Mutations in a minibinder designed against PurS

The target was the bacterial phosphoribosylformylglycinamidine synthase subunit PurS.

Target sequence: MSDTAATVTTITAKVFVTLKPSVFDPQGNTIGEALLSMGYGAVEDVRQGKYFELTVRAGSSDEARRLAEEIADRLLANPVIESYRVEVASDKDAA

Starting binder sequence: SALGREAAKGMSEEEAEELAERIIETMEEMAEEIGSDVRLGGMTAEEYVERFKEQVEEIRKEVKDPEKFATFLIDYGALFIDVLKTMLLIKRNQ

Here is the predicted structure of the unmutated complex.
């Protein structure tokens, strides 16, 4: 048995997909204007996005993150108009 | 999106251009029914359509792959159609 064996667990990776900053968000625009009319003038901008939870089998949070990033890059985000970020529930990382 | 990518698969430049024209025509028909008296987000339906068309022209200059262009049209167009459908509901409930 190789010493490379790691405990494989079920890890949830959260993928947040948003429009790139330069891309006009019509839905965010309607929300932002509604907030202004309600008196929430401290809110300067609203951006709407998509949220995915990927349940993956992985040996570490880093492995789960890399897999989720690959999937987001290839399938979940439209690279012309969107960007993404991934959060994995850290077992040790408070950052 | 996955659905946008699948729908755009195999599209030619001509098919992608036809798609752009059809989406814009649909939006313009919606804007005509909505009229100028309904505003959402401080904008009229016509203003939303113009913003979409402007983005299409910018992306056309930078994206030459028809499948990527069509995927953009589908994904981004859906965001505008959602707003325009809401404005139609407002109009029809007046």
């Amino acid at each position: 048995m190789s010493d490379t064996a790691a405990t494989v667990t079920t890890i949830t990776a959260k993928v947040f997909v948003t429009l790139k900053p330069s891309v006009f968000d019509p839905q965010g625009n309607t929300i932002g204007e509604a907030l202004l009319s309600m008196g929430y003038g401290a809110v300067e901008d609203v951006r709407q996005g998509k949220y995915f939870e990927l349940t993956v089998r992985a040996g570490s949070s880093d492995e789960a993150r890399r897999l989720a990033e690959e999937i987001a890059d290839r399938l979940l985000a439209n690279p012309v108009i969107e960007s993404y970020r991934v959060e994995v529930a850290s077992d040790k990382d408070a950052a | 999106s996955a659905l946008g990518r699948e729908a755009a698969k195999g599209m030619s430049e001509e098919e992608a251009e036809e798609l752009a024209e059809r989406i814009i025509e649909t939006m313009e028909e919606m804007a005509e029914e909505i009229g100028s008296d309904v505003r959402l987000g401080g904008m009229t339906a016509e203003e939303y359509v113009e913003r979409f068309k402007e983005q299409v022209e910018e992306i056309r200059k930078e994206v030459k792959d028809p499948e990527k262009f069509a995927t953009f049209l589908i994904d981004y167009g859906a965001l505008f159609i959602d707003v325009l459908k809401t404005m139609l509901l407002i109009k029809r409930n007046q």

All structures and outcomes were computed, not measured, with each effect judged by comparing predicted interfaces.

1. Binder alanine 2, against target Leu75, was mutated to leucine, and tyrosine 76 to histidine. The tyrosine had packed on target Val23 and Ile81 and hydrogen-bonded to the Phe24 backbone. The variant scored below the baseline, the starting design. Both new residues kept the same partners, so the contacts left the drop unexplained.

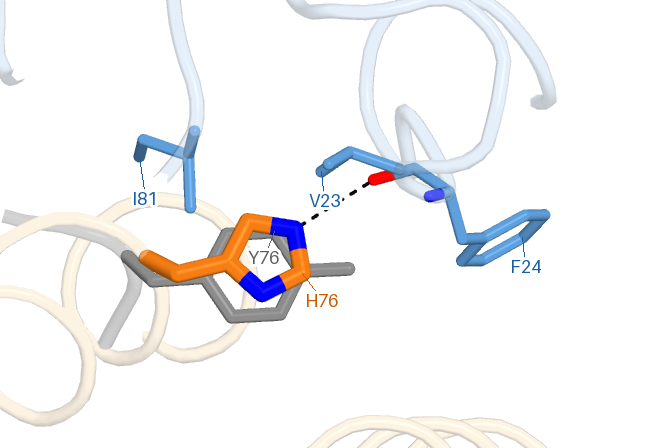
Binder tyrosine 76 to histidine, with the old side chain gray, the new one orange, and target Val23, Phe24 and Ile81 blue. Here and below, any dashes link polar atoms that lie close in one sampled model; only those that persist from model to model count as bonds in the text.

2. Binder tyrosine 48, in helix 3, was changed to glutamate. It had covered target Phe24 and Pro26 and hydrogen-bonded to Asn29. This variant scored far below the baseline and could not be docked reliably. A charged carboxylate was probably a poor substitute for a ring over two nonpolar residues.

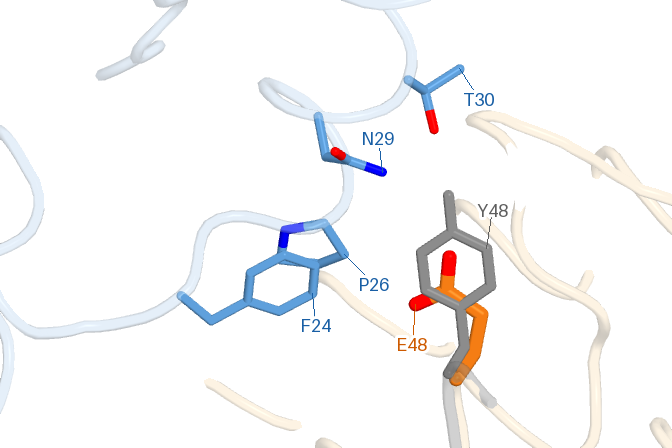
Binder tyrosine 48 to glutamate, near target Phe24, Pro26 and Asn29.

3. In binder helix 4, leucine 79, which lay against target Leu19, Pro26 and Gln27, became phenylalanine. The result scored below the baseline. The ring kept the first two contacts but lost Gln27, suggesting that a branched aliphatic shape fitted better.

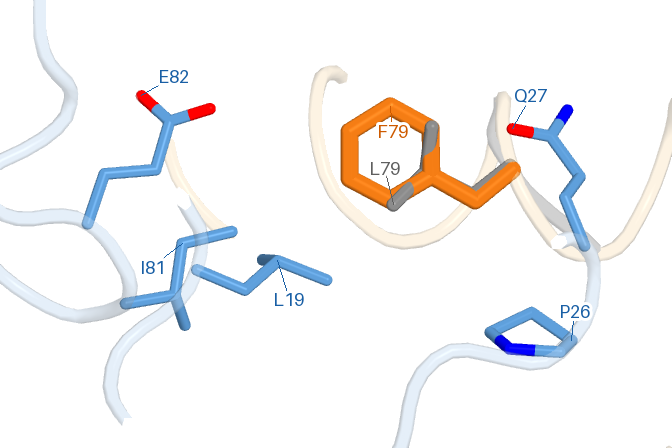
Binder leucine 79 to phenylalanine, near target Leu19, Pro26 and Gln27.

4. Binder threonine 71, a helix 4 residue that grazed target Asn78, was mutated to serine. The variant scored above the baseline and replaced it. Ser71 formed hydrogen bonds with Asn78, one involving backbone, perhaps because losing a methyl group allowed a closer approach. Binder Arg5 also gained contacts with target Pro79 and the Asp73 backbone.

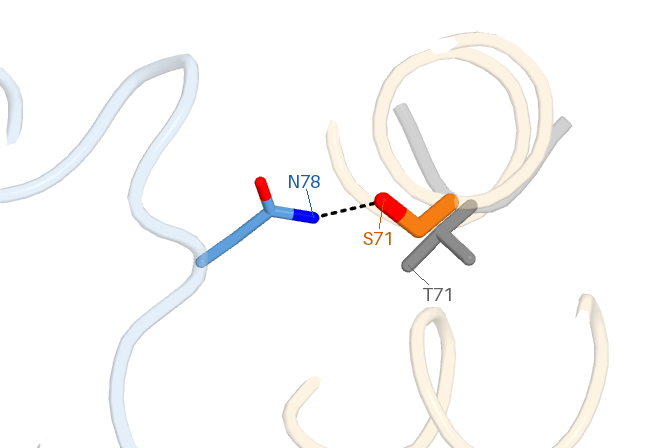
Binder threonine 71 to serine, beside target Asn78.

5. Four binder mutations were combined: arginine 5 to histidine, arginine 51 to lysine, glutamine 55 to leucine and aspartate 75 to tyrosine. Arg5 had bonded to the target backbone at Asp73 and Ala77 and touched Arg74 and Pro79. Arg51 had rested on target Phe24, Gln55 had skimmed Val23 and Phe24, and Asp75 had hydrogen-bonded to Asn78. Together they scored far below the baseline. His5 reached only target Leu75, while Lys51 stayed on Phe24 and Leu55 remained peripheral. Tyr75 lay across target Asn78, Ile81 and Glu82, bonding to Glu82 instead. The altered hydrogen bonds may have mattered, but no mutation was isolated.

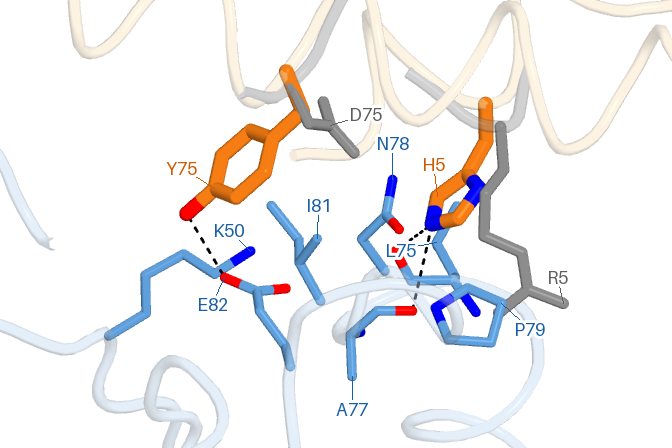
Binder arginine 5 to histidine and aspartate 75 to tyrosine, near target Leu75, Asn78, Ile81 and Glu82.

6. Binder arginine 51 was changed to alanine, tyrosine 76 to histidine, leucine 79 to isoleucine and phenylalanine 80 to leucine. Between them, the original residues had covered target Leu19, Val23, Phe24, Pro26, Gln27 and Ile81. The variant scored far below the baseline, with no dependable binding mode. Shrinking three side chains around target Phe24 at once plausibly removed too much packing.

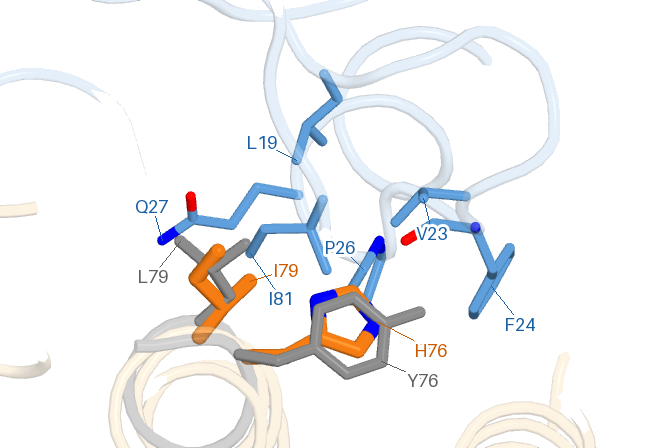
Binder tyrosine 76 to histidine and leucine 79 to isoleucine, near target Val23, Phe24, Pro26 and Ile81.

7. The binder mutations were serine 1 to asparagine, leucine 40 to methionine, isoleucine 59 to valine and phenylalanine 72 to tyrosine. Ser1 had brushed target Lys50, Leu40 had touched Thr30, and Ile59 and Phe72 had met Val80, with Phe72 also reaching Ile81. Although conservative, the set scored far below the baseline. Its placement on the target was uncertain, and the cause could not be identified.

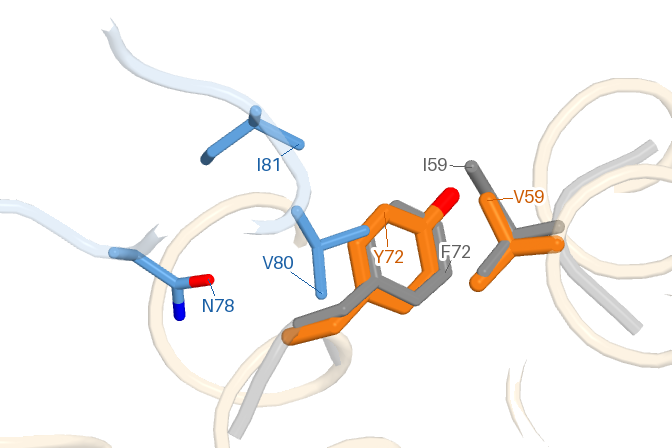
Binder phenylalanine 72 to tyrosine and isoleucine 59 to valine, near target Asn78, Val80 and Ile81.

8. Binder lysine 68, in slight contact with target Val80, became threonine, and aspartate 75, bonded to target Asn78, became tryptophan. The pair scored far below the baseline and gave no trustworthy complex. Replacing a small hydrogen-bond acceptor with a bulky ring was a possible cause, though it was not tested alone.

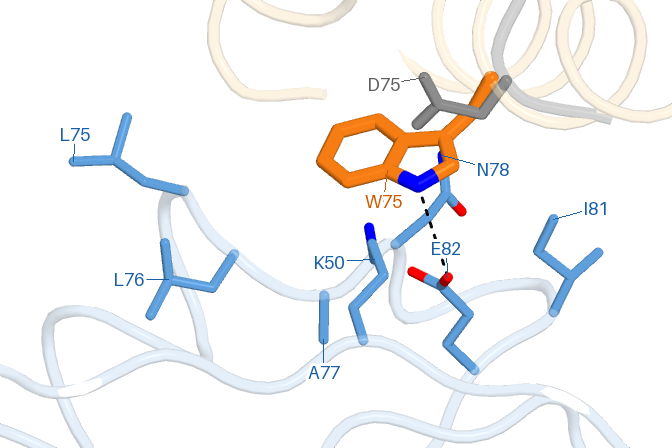
Binder aspartate 75 to tryptophan, near target Asn78, Ile81 and Glu82.

9. Binder phenylalanine 80, in helix 4 against target Phe24 and Pro26, was mutated to alanine. This single change scored far below the baseline, leaving the docking unresolved. A methyl group presumably could not fill the ring's place on this nonpolar patch.

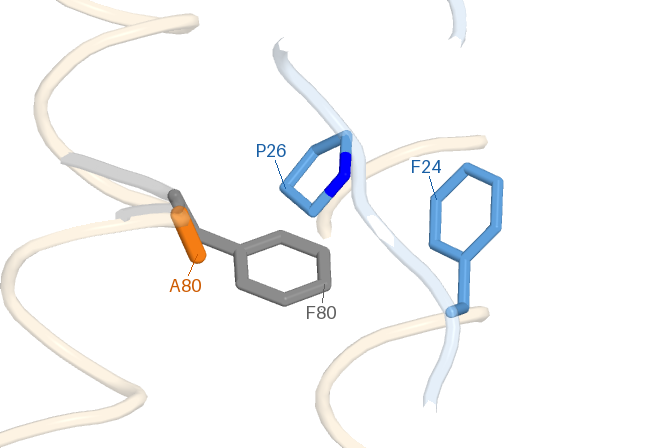
Binder phenylalanine 80 to alanine, beside target Phe24 and Pro26.

10. Binder serine 1 was changed to glutamine, arginine 5 to serine, serine 71 to tyrosine and aspartate 75 to glutamate. Ser1 had been marginal, Arg5 had contacted target Asp73, Arg74, Ala77 and Pro79, and Ser71 and Asp75 had both bonded to target Asn78. The combination scored far below the baseline, without a credible bound arrangement. Disturbing both partners of Asn78 together may have contributed.

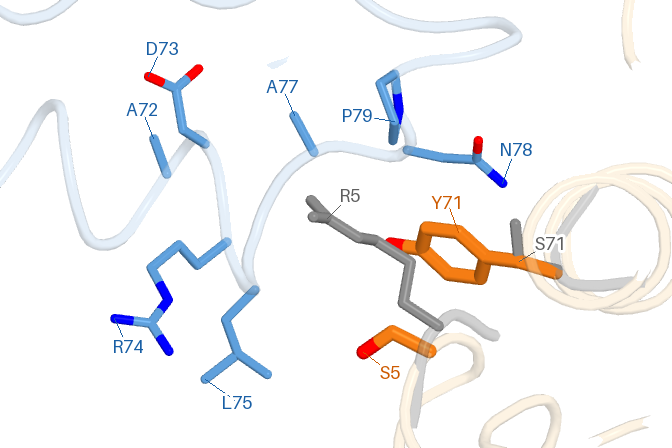
Binder arginine 5 to serine and serine 71 to tyrosine, near target Asp73, Arg74, Asn78 and Pro79.

11. Binder glycine 41, a loop residue with a backbone hydrogen bond to target Asn29, became isoleucine. The variant scored far below the baseline, and its position on the target was poorly defined. The loop probably needed glycine's backbone freedom or lacked room for a side chain.

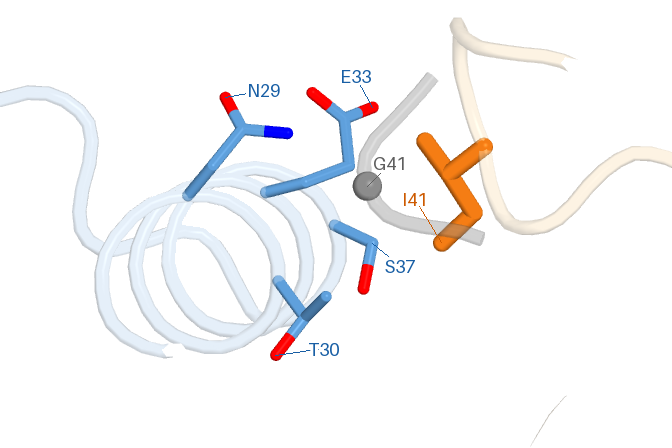
Binder glycine 41 to isoleucine, laid onto the earlier design's pose near target Asn29, Thr30 and Glu33.

12. In binder helix 4, phenylalanine 72 was mutated to threonine and aspartate 82 to proline. The former had packed on target Val80 and Ile81, and the latter had hydrogen-bonded to Gln27. Scoring above the baseline, this pair was carried forward. Thr72 kept both nonpolar contacts and added a hydrogen bond to target Asn78, whereas Pro82 only grazed Gln27. Binder Gln55 and Lys68 settled against target Val23 and Val80, respectively, and binder Arg5 lost several contacts. Threonine's mixed polar and nonpolar character may have suited the site, although the two mutations were not separated.

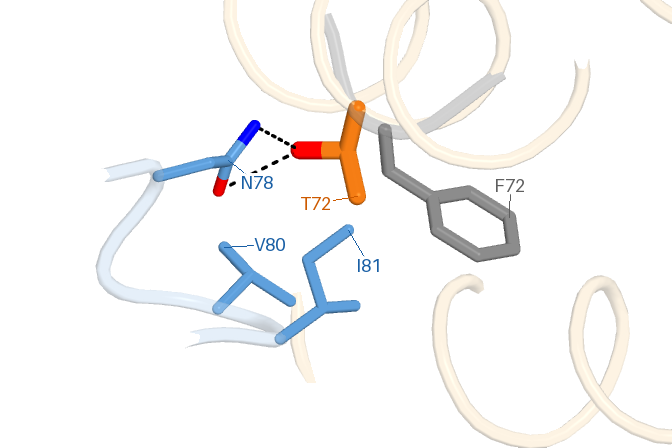
Binder phenylalanine 72 to threonine, near target Asn78, Val80 and Ile81.

13. Binder arginine 5, in helix 1, was changed to asparagine. It now bonded to the backbone of target Arg74, close to that residue's positive charge. The variant scored level with the baseline and was not retained. Asn5 kept the bond without the charge, and binder Ala2 gained a backbone bond to target Leu75. Arginine thus appeared dispensable in this background.

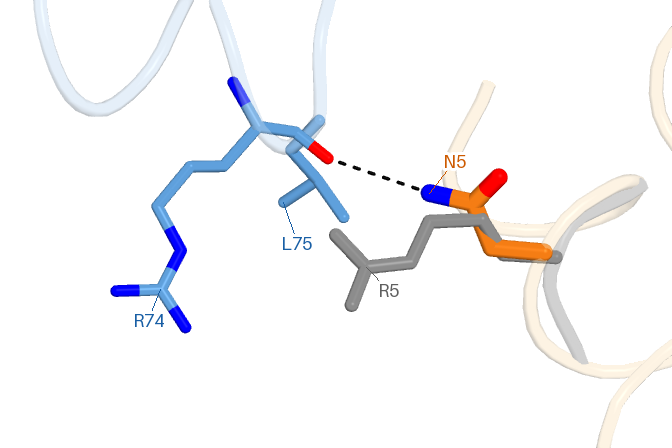
Binder arginine 5 to asparagine, beside target Arg74 and Leu75.

14. Binder valine 49 became isoleucine, lysine 68 leucine, serine 71 tryptophan and alanine 78 aspartate. Lys68 had lain on target Val80, Ser71 by now only skimmed Asn78, and the other two had no lasting contact. The variant scored above the baseline and took its place. Leu68 covered target Pro79 and Val80, and Trp71 packed on Asn78 and Pro79. Binder Ile49 stayed off the interface, and binder Asp78 brushed target Gln27. Broader nonpolar coverage of the target loop was the likeliest explanation, despite binder Asp75 nearing the like charge of target Glu82.

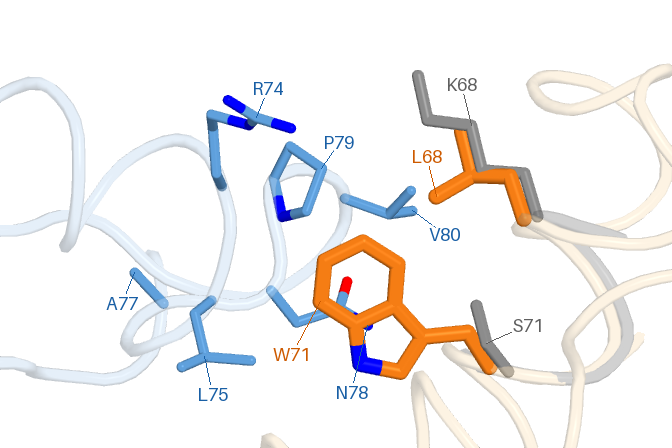
Binder serine 71 to tryptophan and lysine 68 to leucine, near target Asn78, Pro79 and Val80.

15. Binder serine 1, lightly touching target Lys50 and Leu75, was mutated to arginine, and glycine 41, bonded to target Asn29, to lysine. These mutations scored far below the baseline. Arg1 found no stable partner. Lys41 contacted target Asn29 and Glu33, but the Asn29 bond disappeared, as did the packing of binder Met43 on target Phe24. As in variant 11, replacing glycine probably distorted the loop.

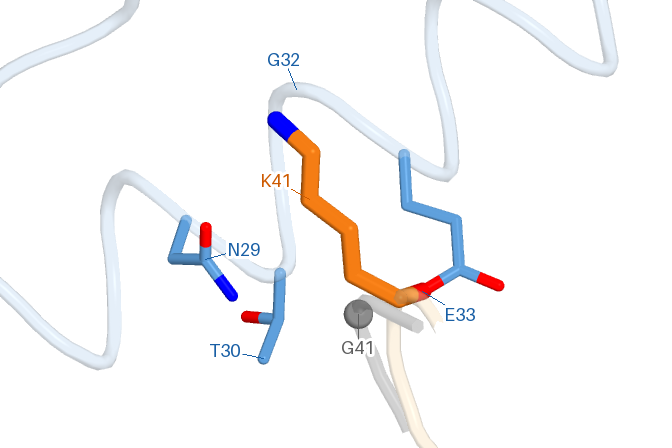
Binder glycine 41 to lysine, near target Asn29 and Glu33.

16. Binder tyrosine 48, still contacting target Phe24, Pro26 and Asn29, was changed to glutamate, and isoleucine 59, on target Val80, to alanine. The outcome was a score below the baseline. Glu48 made only glancing contact with Phe24 and Pro26, and Ala59 no longer reached the target. Binder Thr72 and Tyr76 also lost some packing, consistent with a looser interface.

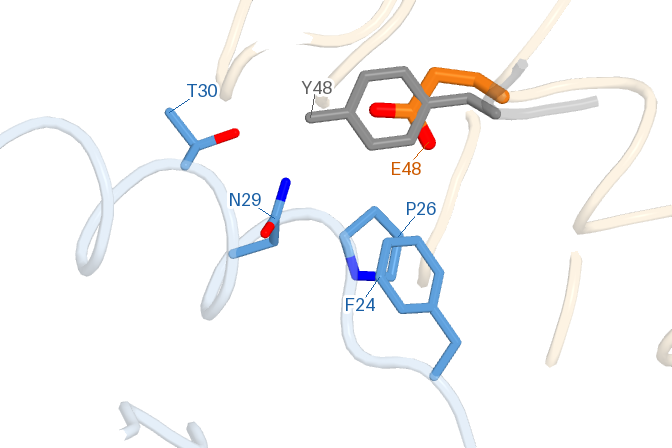
Binder tyrosine 48 to glutamate, near target Phe24, Pro26 and Asn29.

17. The binder mutations were tyrosine 48 to phenylalanine, arginine 51 to tryptophan, leucine 68 to tyrosine and phenylalanine 80 to leucine. Tyr48, Arg51 and Phe80 had surrounded target Phe24, with Tyr48 also bonding to Asn29, while Leu68 had covered Pro79 and Val80. This variant scored below the baseline. Phe48 kept its packing but lacked the hydroxyl for Asn29, Leu80 lost target Phe24, and Tyr68 lost target Val80. Trp51 added contact with target Pro26, which apparently did not compensate.

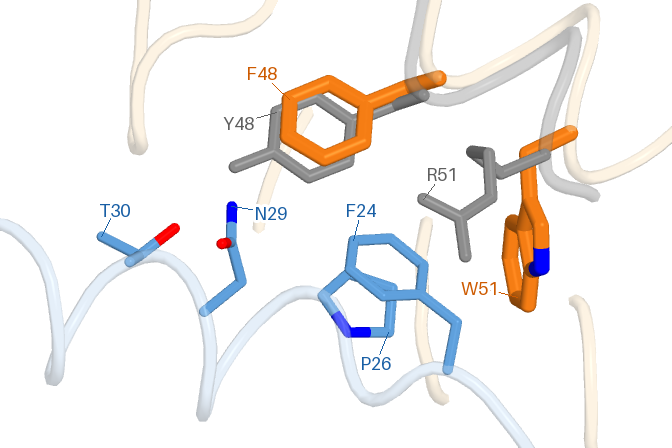
Binder tyrosine 48 to phenylalanine and arginine 51 to tryptophan, near target Phe24, Pro26 and Asn29.

Variant 14 was the best design, scoring far above the start with a confidently predicted interface. It differed from the starting binder at Ile49, Leu68, Trp71, Thr72, Asp78 and Pro82.

Final binder sequence: SALGREAAKGMSEEEAEELAERIIETMEEMAEEIGSDVRLGGMTAEEYIERFKEQVEEIRKEVKDPELFAWTLIDYGDLFIPVLKTMLLIKRNQ

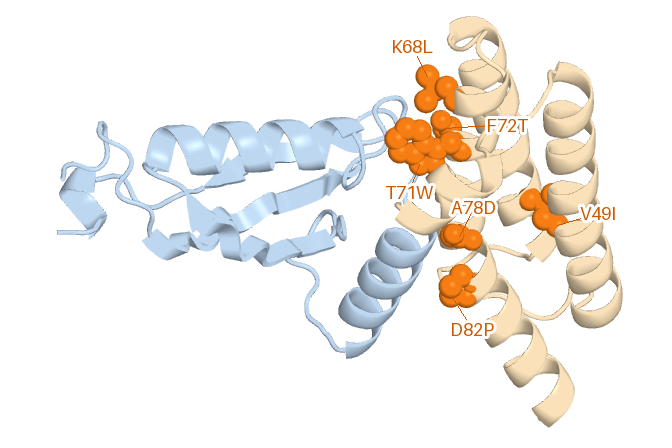
The final complex, with the target pale blue, the binder pale orange, and side chains differing from the start as orange spheres.

The predictions favored covering target Phe24 and Pro26 with aromatic rings at binder positions 48 and 80, flanked by Tyr76 and the aliphatic Leu79. Target Asn29 was best served by the binder's Tyr48 hydroxyl and Gly41 backbone. On the target loop from Asn78 to Ile81, the predictions favored nonpolar packing from binder Ile59, Leu68 and Trp71, with small polar residues, Thr72 and Asp75, bonding to Asn78. Evidence for that region came mostly from combined mutations. Binder position 5 tolerated asparagine. The changes that the predictions disfavored were a side chain at binder position 41, an acid at 48, a phenyl ring at 79 and a small residue at 80.